# An antibody Fv against the strands and loops of a peroxiredoxin

This site on a Burkholderiales peroxiredoxin posed a problem of desolvation. Its strands and loops carried many aspartates, interspersed with basic and aliphatic residues, and covering such a surface means replacing the water around its charges.

Target sequence: MVTATRLGKPYCVEIGNGRSVVRSDTHKDGQGGDAGMRPHELLESALAACVCMSIDLAARRAGVTLPACTADVAVDRLDHETGFDIALRFAAPLSHAQQTLVRDAVQASPVARTLGKPIRVRPATIVSG

Starting Fv: VH: QVQLQESGPGLVKPSETLSLTCTVSGFSYNDQSMHWVRQAPGKGLEWLGVISDDGRTYYNTPFTSRLTISVDTSKNQFSLKLSSVTAADTAVYYCARKESSRLAHWGQGTLVTVSS VL: EIVLTQSPDFQSVTPKEKVTITCRASQSVGNSLHWYQQKPDQSPKLLIKHVFMPASGIPSRFSGSGSGTDFTLTINSLEAEDAATYYCQQVYRGPLTFGQGTKLEIK

The two are predicted to dock like this:
């Protein structure tokens, strides 16, 4: 569970889980603050991080060494669905076996699997303070 | 399947106000911004401004005193008004809908000529 | 304001050729750069999003590369239908800006 607390202007929030803290800000159409990542960038970050970790875990379990990997994730909010584009770049070419391992690891990523299910944002509970 | 169509007068006299409407059709929820872009004959693309999904506007610097972008959500219509026009404002005017961070849907454009 | 400078302004090309078009930003835009294609008397059309990612329905001969300030659009094995003007656009910081355009014509 995470808690977001508003930090004055611009529209910046501090987000924590009791151990770590990140900042989020509004930046849209090239406008807004630059004090932190946008909310949709935090969503992209969750998938990017999980994909990198899943690839590392899969490689370790298989006893395979992979070149350094960079993951770029972009959310693609279409009118009828939301997609996530994932581009993986490696410091050196991969063998066919390495490519298969990487593709399988991305598919097995817990965040990717979460985002692949129907998602329901339930009504908010409003409590008086 | 989002479709955009610009409409308005093709001829506007100098010093008057250029007024255009962009009608949006297709199945979509309004969580995307709408942009206006123009192109003078034989020239490149010029970004004019945007109205965001929360109703806030941002205009390119040369146009801040002359440009108004607005929305009528009941009609799915976006409007552009450019006051005090000169011959330099002769251009094809496009409305474009952002999808994520890029202009994925464009109208066919409408030529506006500023002439006496 | 972030200025995008494209090179070349114009190129006469032969079908089947490999064509590269460059876009240089006056300051870093990260990966917040898109490419558009505009055929004569048509609206611009999204071609490449986020530097690397082809838009839906874009032929595989189109690819993008770069980061930060230096970006390239590549057309591998040009076809006659690719005769058009190409624009880069940055969406990193307002005001949003386009490059001046690169016009490709078929010899």
């Amino acid at each position: 569970m995470v808690t977001a607390t508003r930090l004055g202007k611009p529209y910046c929030v501090e987000i924590g889980n009791g151990r770590s803290v990140v900042r989020s800000d509004t930046h849209k159409d090239g406008q807004g603050g630059d004090a932190g990542m946008r909310p949709h960038e935090l969503l992209e970050s969750a998938l990017a991080a999980c994909v990198c970790m899943s690839i590392d875990l899969a490689a370790r379990r298989a006893g395979v060494t992979l070149p350094a990997c960079t993951a770029d994730v972009a959310v693609d909010r279409l009118d009828h669905e939301t997609g996530f584009d994932i581009a993986l770049r490696f410091a050196a070419p991969l063998s066919h076996a390495q490519q298969t391992l990487v593709r399988d690891a991305v598919q097995a990523s817990p965040v990717a699997r979460t985002l692949g299910k129907p998602i329901r944002v339930r009504p908010a509970t409003i409590v008086s303070g | 399947q989002v479709q955009l169509q610009e409409s308005g007068p093709g001829l506007v006299k100098p010093s008057e106000t250029l007024s255009l409407t962009c009608t949006v059709s297709g199945f979509s929820y309004n969580d995307q911004s709408m942009h206006w872009v123009r192109q003078a004959p034989g020239k490149g693309l010029e970004w004019l401004g945007v109205i965001s999904d929360d109703g806030r506007t941002y205009y390119n610097t040369p146009f801040t005193s002359r440009l108004t972008i607005s929305v009528d959500t009941s009609k799915n219509q976006f409007s552009l008004k450019l006051s005090s026009v000169t011959a330099a404002d002769t251009a094809v005017y496009y409305c474009a809908r952002k999808e994520s961070s890029r202009l994925a849907h464009w109208g066919q454009g409408t030529l506006v000529t500023v002439s006496s | 304001e972030i200025v995008l400078t494209q090179s070349p302004d114009f190129q006469s090309v032969t079908p089947k050729e490999k064509v590269t078009i460059t876009c240089r930003a006056s300051q870093s835009v990260g990966n917040s750069l898109h490419w558009y294609q505009q055929k004569p008397d048509q609206s611009p059309k999204l071609l490449i999003k986020h530097v690397f990612m082809p838009a839906s329905g874009i032929p595989s001969r189109f690819s993008g590369s770069g980061s930060g300030t230096d970006f390239t659009l590549t057309i591998n094995s040009l076809e006659a239908e690719d005769a058009a003007t190409y624009y880069c656009q940055q969406v990193y910081r307002g005001p949003l800006t386009f490059g001046q355009g690169t016009k490709l014509e078929i010899k």

HC and LC mark the binder's heavy and light chains, and residues without either prefix belong to the target. Numbering is sequential along each chain. All structures and binding changes were computed, with nothing measured.

## The light chain and the target's strands

The first mutant combined LC Ser32→Lys, at a position without a steady contact, and LC Met53→Phe, where the methionine lay against target Ala74, Asp85 and Ala87. Incorporating both was predicted to boost affinity, and this became the running best. LC Phe53 kept those neighbours and added Ile86, while LC Lys32 grazed Glu41. The ring may have covered the strands more fully, although neither mutation was tried alone.

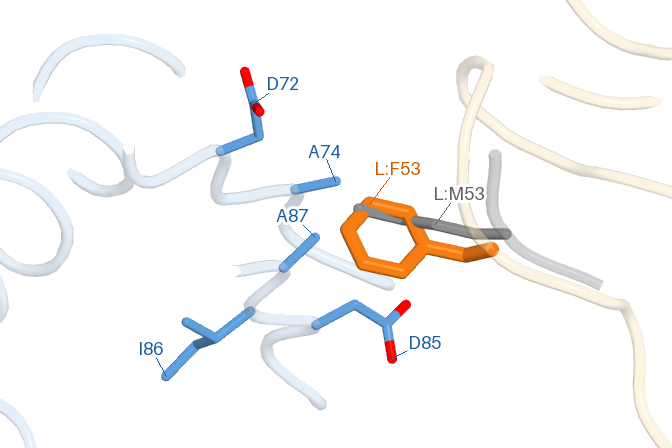
LC Met53→Phe with target Asp72, Ala74, Asp85, Ile86 and Ala87, showing the old side chain in gray, the new one in orange and target residues in blue. The close-ups each come from a single predicted structure, whose polar contacts are dashed; the text goes by what most predictions agree on, which may be fewer bonds.

## The heavy-chain loops and neighbouring light-chain contacts

HC Arg56→Gly, HC Arg97→Gln and HC Arg102→Lys replaced arginines that formed salt bridges with target Asp29, Asp79 and Asp76, respectively. In the same mutant, HC Glu99→Met replaced a glutamate resting on Leu78, near the like charge of Asp79. These mutations rendered the modelled binder far less sticky and were dropped. No reliable pose emerged, but losing the arginine pairings plausibly outweighed any relief of repulsion.

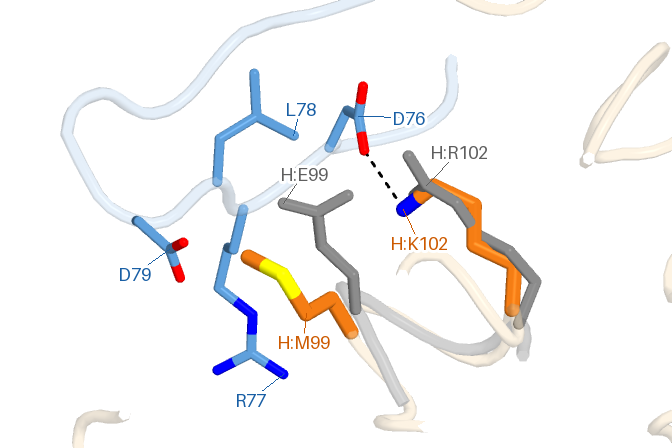
HC Glu99→Met and HC Arg102→Lys with target Asp76, Arg77, Leu78 and Asp79.

HC Arg102→Tyr changed a salt-bridge partner of Asp76, while LC Phe53→Met removed the ring over Ala74, Asp85, Ile86 and Ala87. The prediction for the pair: essentially no change in binding, so the running best stood. HC Tyr102 lay against Asp76 and hydrogen-bonded to it, and LC Met53 touched only Asp85. HC Glu99 and HC Ser100 gained hydrogen bonds to the backbone of Asp79 and Arg77, respectively. Heavy-chain gains may have offset poorer light-chain packing.

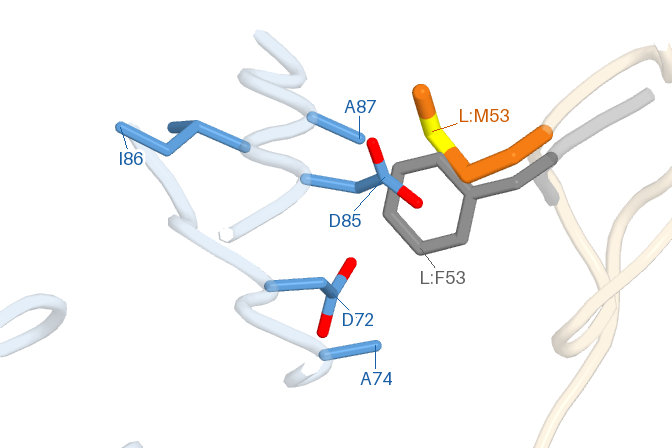
LC Phe53→Met with target Ala74, Asp85, Ile86 and Ala87.

LC Asn31→Lys altered a residue that only brushed target Val73. Under this mutation, the predicted interface became stronger, and the lysine was carried forward. It settled against Asp72 and formed a salt bridge there. That new contact apparently outweighed both the nearby positive charge of Arg89 and the loss of contact between LC Phe53 and Ala74.

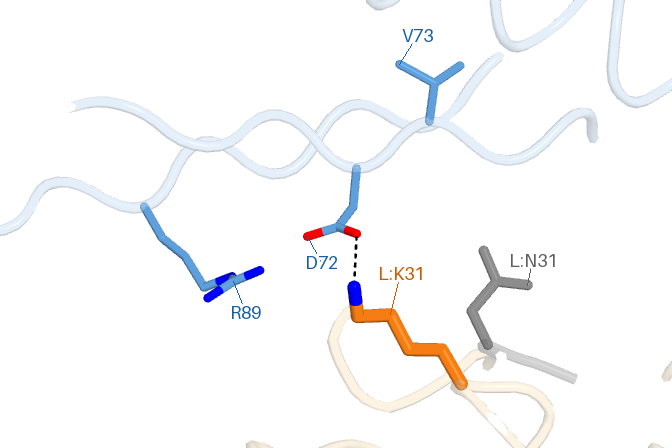
LC Asn31→Lys with target Asp72, Val73 and Arg89.

HC Arg102→Asn was paired with LC His50→Val, replacing a salt bridge to Asp76 and a ring resting on Ala74. Per the model, the pair probably lowered affinity, and it was discarded. HC Asn102 held no steady contact, and LC Val50 scarcely reached Ala74. Both replacements may have been too short to span the gap.

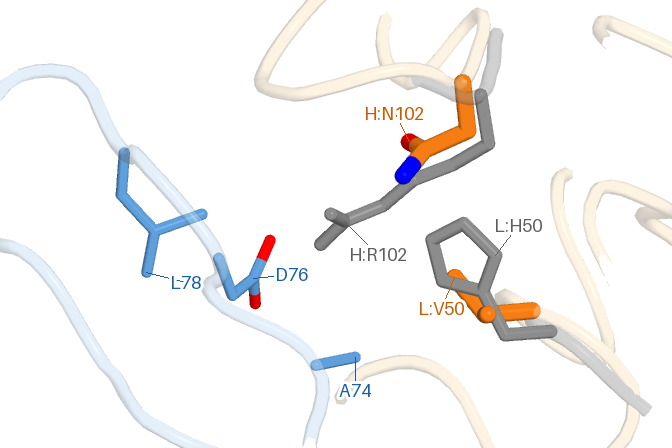
HC Arg102→Asn and LC His50→Val with target Ala74, Asp76 and Leu78.

## CDR-H3 and its surroundings

The next mutant carried HC Ser33→Asp, HC Glu99→Tyr, HC Arg102→Tyr and LC Phe52→Leu. In the running best, HC Ser33 had no steady partner, HC Glu99 sat on Leu78 near Asp79, HC Arg102 paired with Asp76, and LC Phe52 covered Asp72, Ala87 and Arg89. Incorporating the set raised the predicted affinity, making it the new running best.

HC Tyr99 lay across Leu78 and Asp79 and hydrogen-bonded to the latter, while HC Tyr102 offered Asp76 both packing and a hydrogen bond. HC Asp33 found no partner, and LC Leu52 retained only Asp72. Elsewhere, HC Gln32 gained a hydrogen bond to the Arg77 backbone and HC Arg56 settled onto Asp29, but LC Lys31 lost its salt bridge and LC Lys32 approached the like charge of Arg38. Replacing a repelling carboxylate near Asp79 with a hydrogen-bond donor plausibly helped, though no mutation could be credited individually.

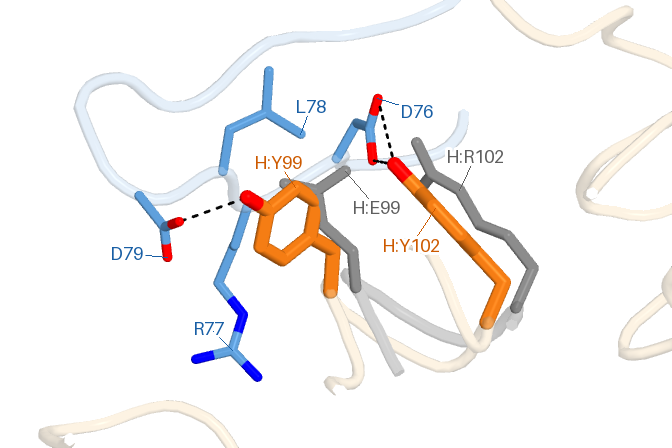
HC Glu99→Tyr and HC Arg102→Tyr with target Asp76, Arg77, Leu78 and Asp79.

HC Gln32→Ala and HC Arg56→Lys changed the residues bonded to the Arg77 backbone and to Asp29, respectively. They rendered the modelled binder about as sticky as before and were not kept. HC Lys56 preserved the packing and salt bridge at Asp29, whereas HC Ala32 made no lasting contact. Either cation seemed to serve, and the glutamine's hydrogen bond appeared dispensable.

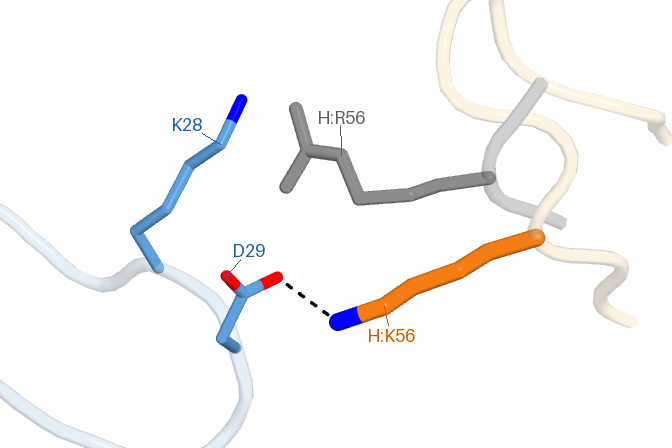
HC Arg56→Lys with target Lys28 and Asp29.

HC Ser100→Ile replaced a small residue hydrogen-bonded to the backbone of Arg77. The computed result: a far worse binder, which was rejected. The model could not place it with confidence. A bulky, branched side chain with no hydroxyl probably fitted poorly so near the target's main chain.

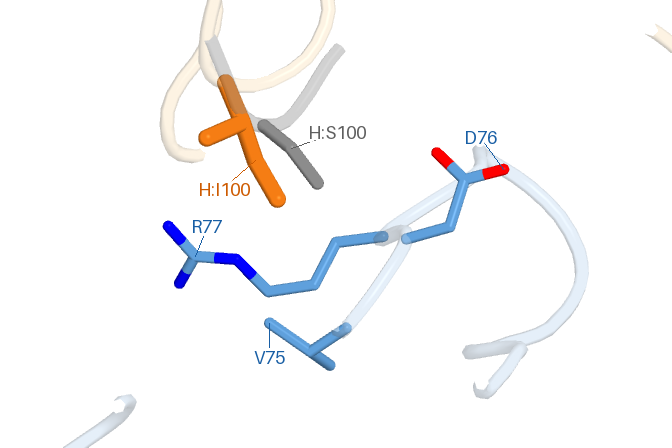
HC Ser100→Ile with target Val75, Asp76 and Arg77.

HC Ser100→Thr changed the same serine, alongside HC Tyr102→Arg, which removed the ring on Asp76. Under these mutations, the predicted interface became weaker, and the running best stayed. HC Thr100 kept the bond to Arg77 and HC Arg102 restored the Asp76 salt bridge, while HC Gln32 lost its backbone bond. Crowding by the added methyl group or loss of the ring's packing could have been responsible.

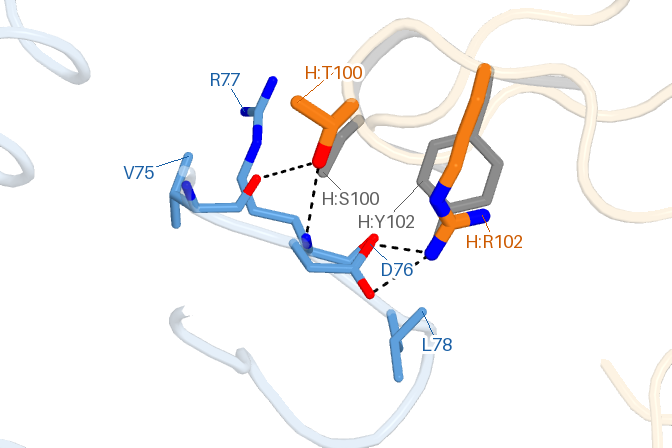
HC Ser100→Thr and HC Tyr102→Arg with target Val75, Asp76, Arg77 and Leu78.

HC Arg97→Lys altered the salt-bridge partner of Asp79, and LC Leu52→Tyr enlarged a side chain touching Asp72. Per the model, this mutant probably had lower affinity, and it was set aside. HC Lys97 only skimmed Asp79. LC Tyr52 covered Asp72, Ala87 and Arg89, hydrogen-bonding to the last, and LC Lys31 regained its salt bridge. However, HC Gln32 lost its bond to Arg77 and LC Phe53 left Ala74. The weakened pairing with Asp79 may have cost more than the light chain gained.

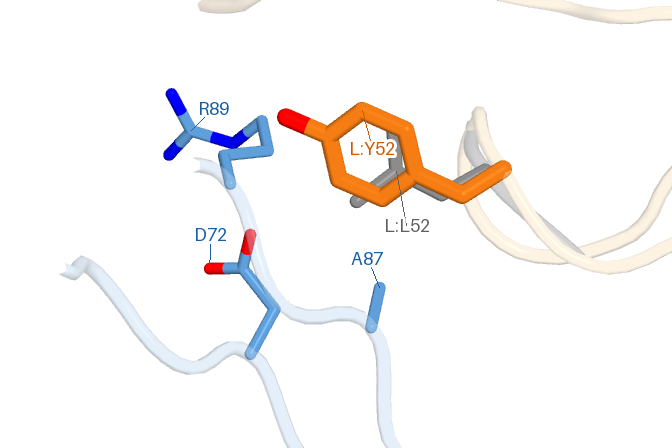
LC Leu52→Tyr with target Asp72, Ala87 and Arg89.

## Loop margins and the light-chain framework

LC Leu33→Val and LC Gly94→Ser changed residues with no steady target contact in the running best. Together they rendered the binder stickier in the prediction, and both were carried forward. Neither new residue engaged the target, so the contacts did not explain the gain.

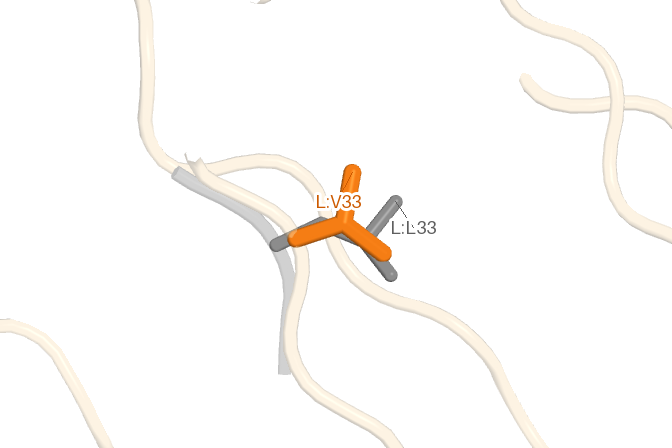
LC Leu33→Val, with no target residue near enough to be drawn.

HC Asn30→Ser also changed a residue without a stable partner. The prediction: about the same binding, leaving the running best unchanged. The serine was likewise unengaged, consistent with a position that contributed little.

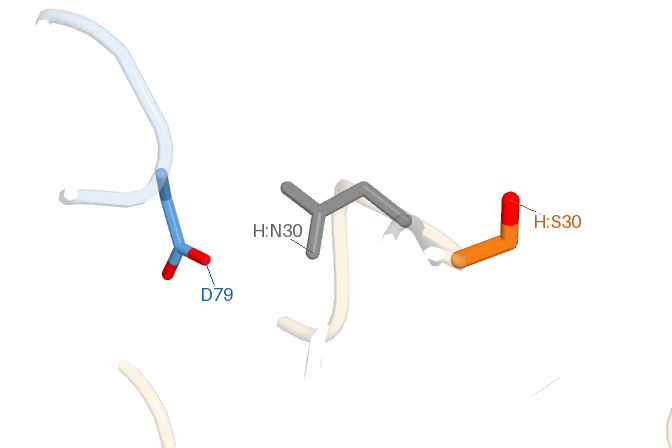
HC Asn30→Ser with target Asp79.

HC Phe27→Tyr added a hydroxyl to a ring that grazed Asp79, while HC Tyr102→Asn replaced the ring bonded to Asp76. Under this pair, the computed interface became far weaker, and neither was kept. HC Asn102 lost hold of Asp76, although HC Tyr27 now leaned on Asp79 and His80, and HC Ser100 on Asp76 and Arg77. The hydrogen bond from HC Tyr99 shifted to the backbone of Asp79. The asparagine's short reach was again a likely cause, though it was never tested alone.

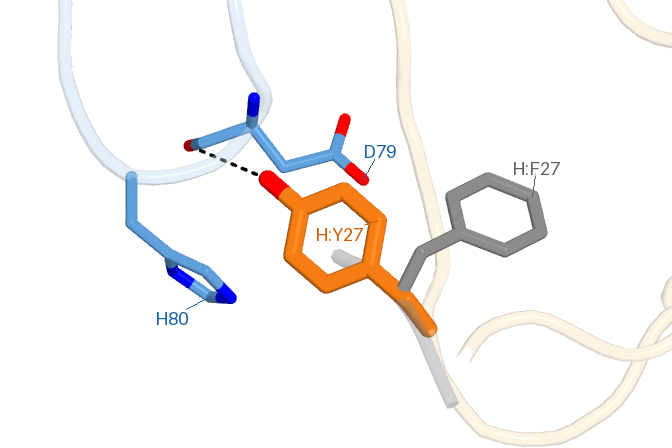
HC Phe27→Tyr with target Asp79 and His80.

LC Lys49→Tyr replaced a framework lysine that bridged target Asp76 and Asp85. Per the model, it probably lowered affinity sharply, and the lysine stayed. No dependable pose was obtained. A neutral ring presumably could not replace a positive charge between these carboxylates, and its bulk may also have interfered.

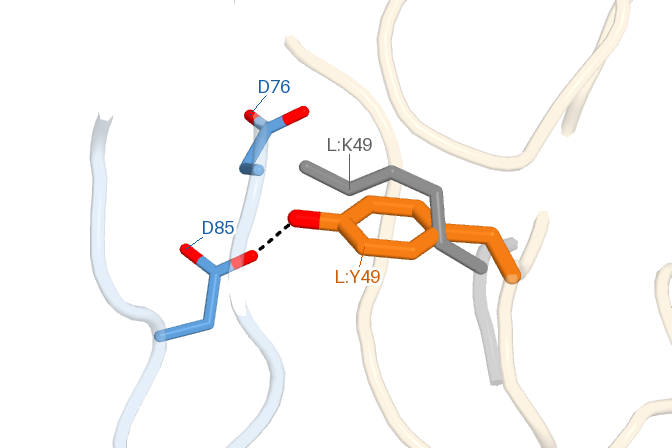
LC Lys49→Tyr with target Asp76 and Asp85.

## The whole interface

The overall best design carried HC Ser33→Asp, HC Glu99→Tyr and HC Arg102→Tyr, with LC Asn31→Lys, LC Ser32→Lys, LC Leu33→Val, LC Phe52→Leu, LC Met53→Phe and LC Gly94→Ser. It was predicted to bind far better than the start, with moderate confidence in the modelled interface.

Final Fv: VH: QVQLQESGPGLVKPSETLSLTCTVSGFSYNDQDMHWVRQAPGKGLEWLGVISDDGRTYYNTPFTSRLTISVDTSKNQFSLKLSSVTAADTAVYYCARKYSSYLAHWGQGTLVTVSS VL: EIVLTQSPDFQSVTPKEKVTITCRASQSVGKKVHWYQQKPDQSPKLLIKHVLFPASGIPSRFSGSGSGTDFTLTINSLEAEDAATYYCQQVYRSPLTFGQGTKLEIK

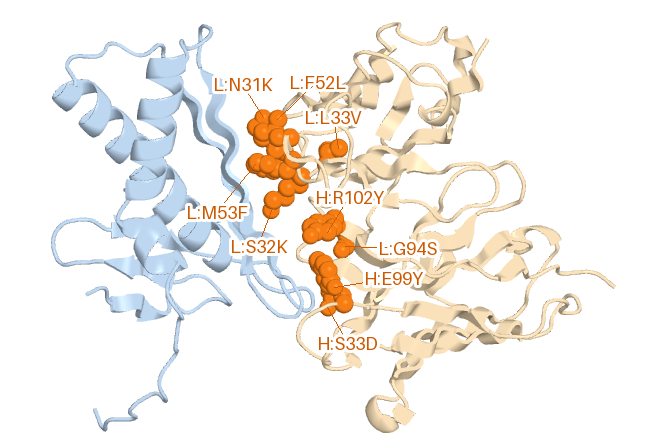
The final complex, with the target in pale blue, the binder in pale orange and side chains that differ from the start as orange spheres.

The predictions favored cations placed against the target's carboxylates. Single mutations supported LC Lys49 between Asp76 and Asp85, and LC Lys31 against Asp72, although the latter's salt bridge did not persist. In the final model, HC Arg97 paired with Asp79, LC Lys32 with Glu41, LC Arg93 with Asp34, and HC Arg56, where lysine also seemed acceptable, with Asp29.

The favored combinations also placed hydrogen-bonding rings, HC Tyr99 and HC Tyr102, against Asp79 and Asp76, and laid LC Phe53 across the strands. The backbone of Val75 and Arg77 was best served by the small, polar HC Ser100. The predictions argued against hydrophobic bulk at HC position 100 and a neutral ring at LC position 49 and, less directly, against shortening HC position 102 to asparagine or replacing HC Arg97.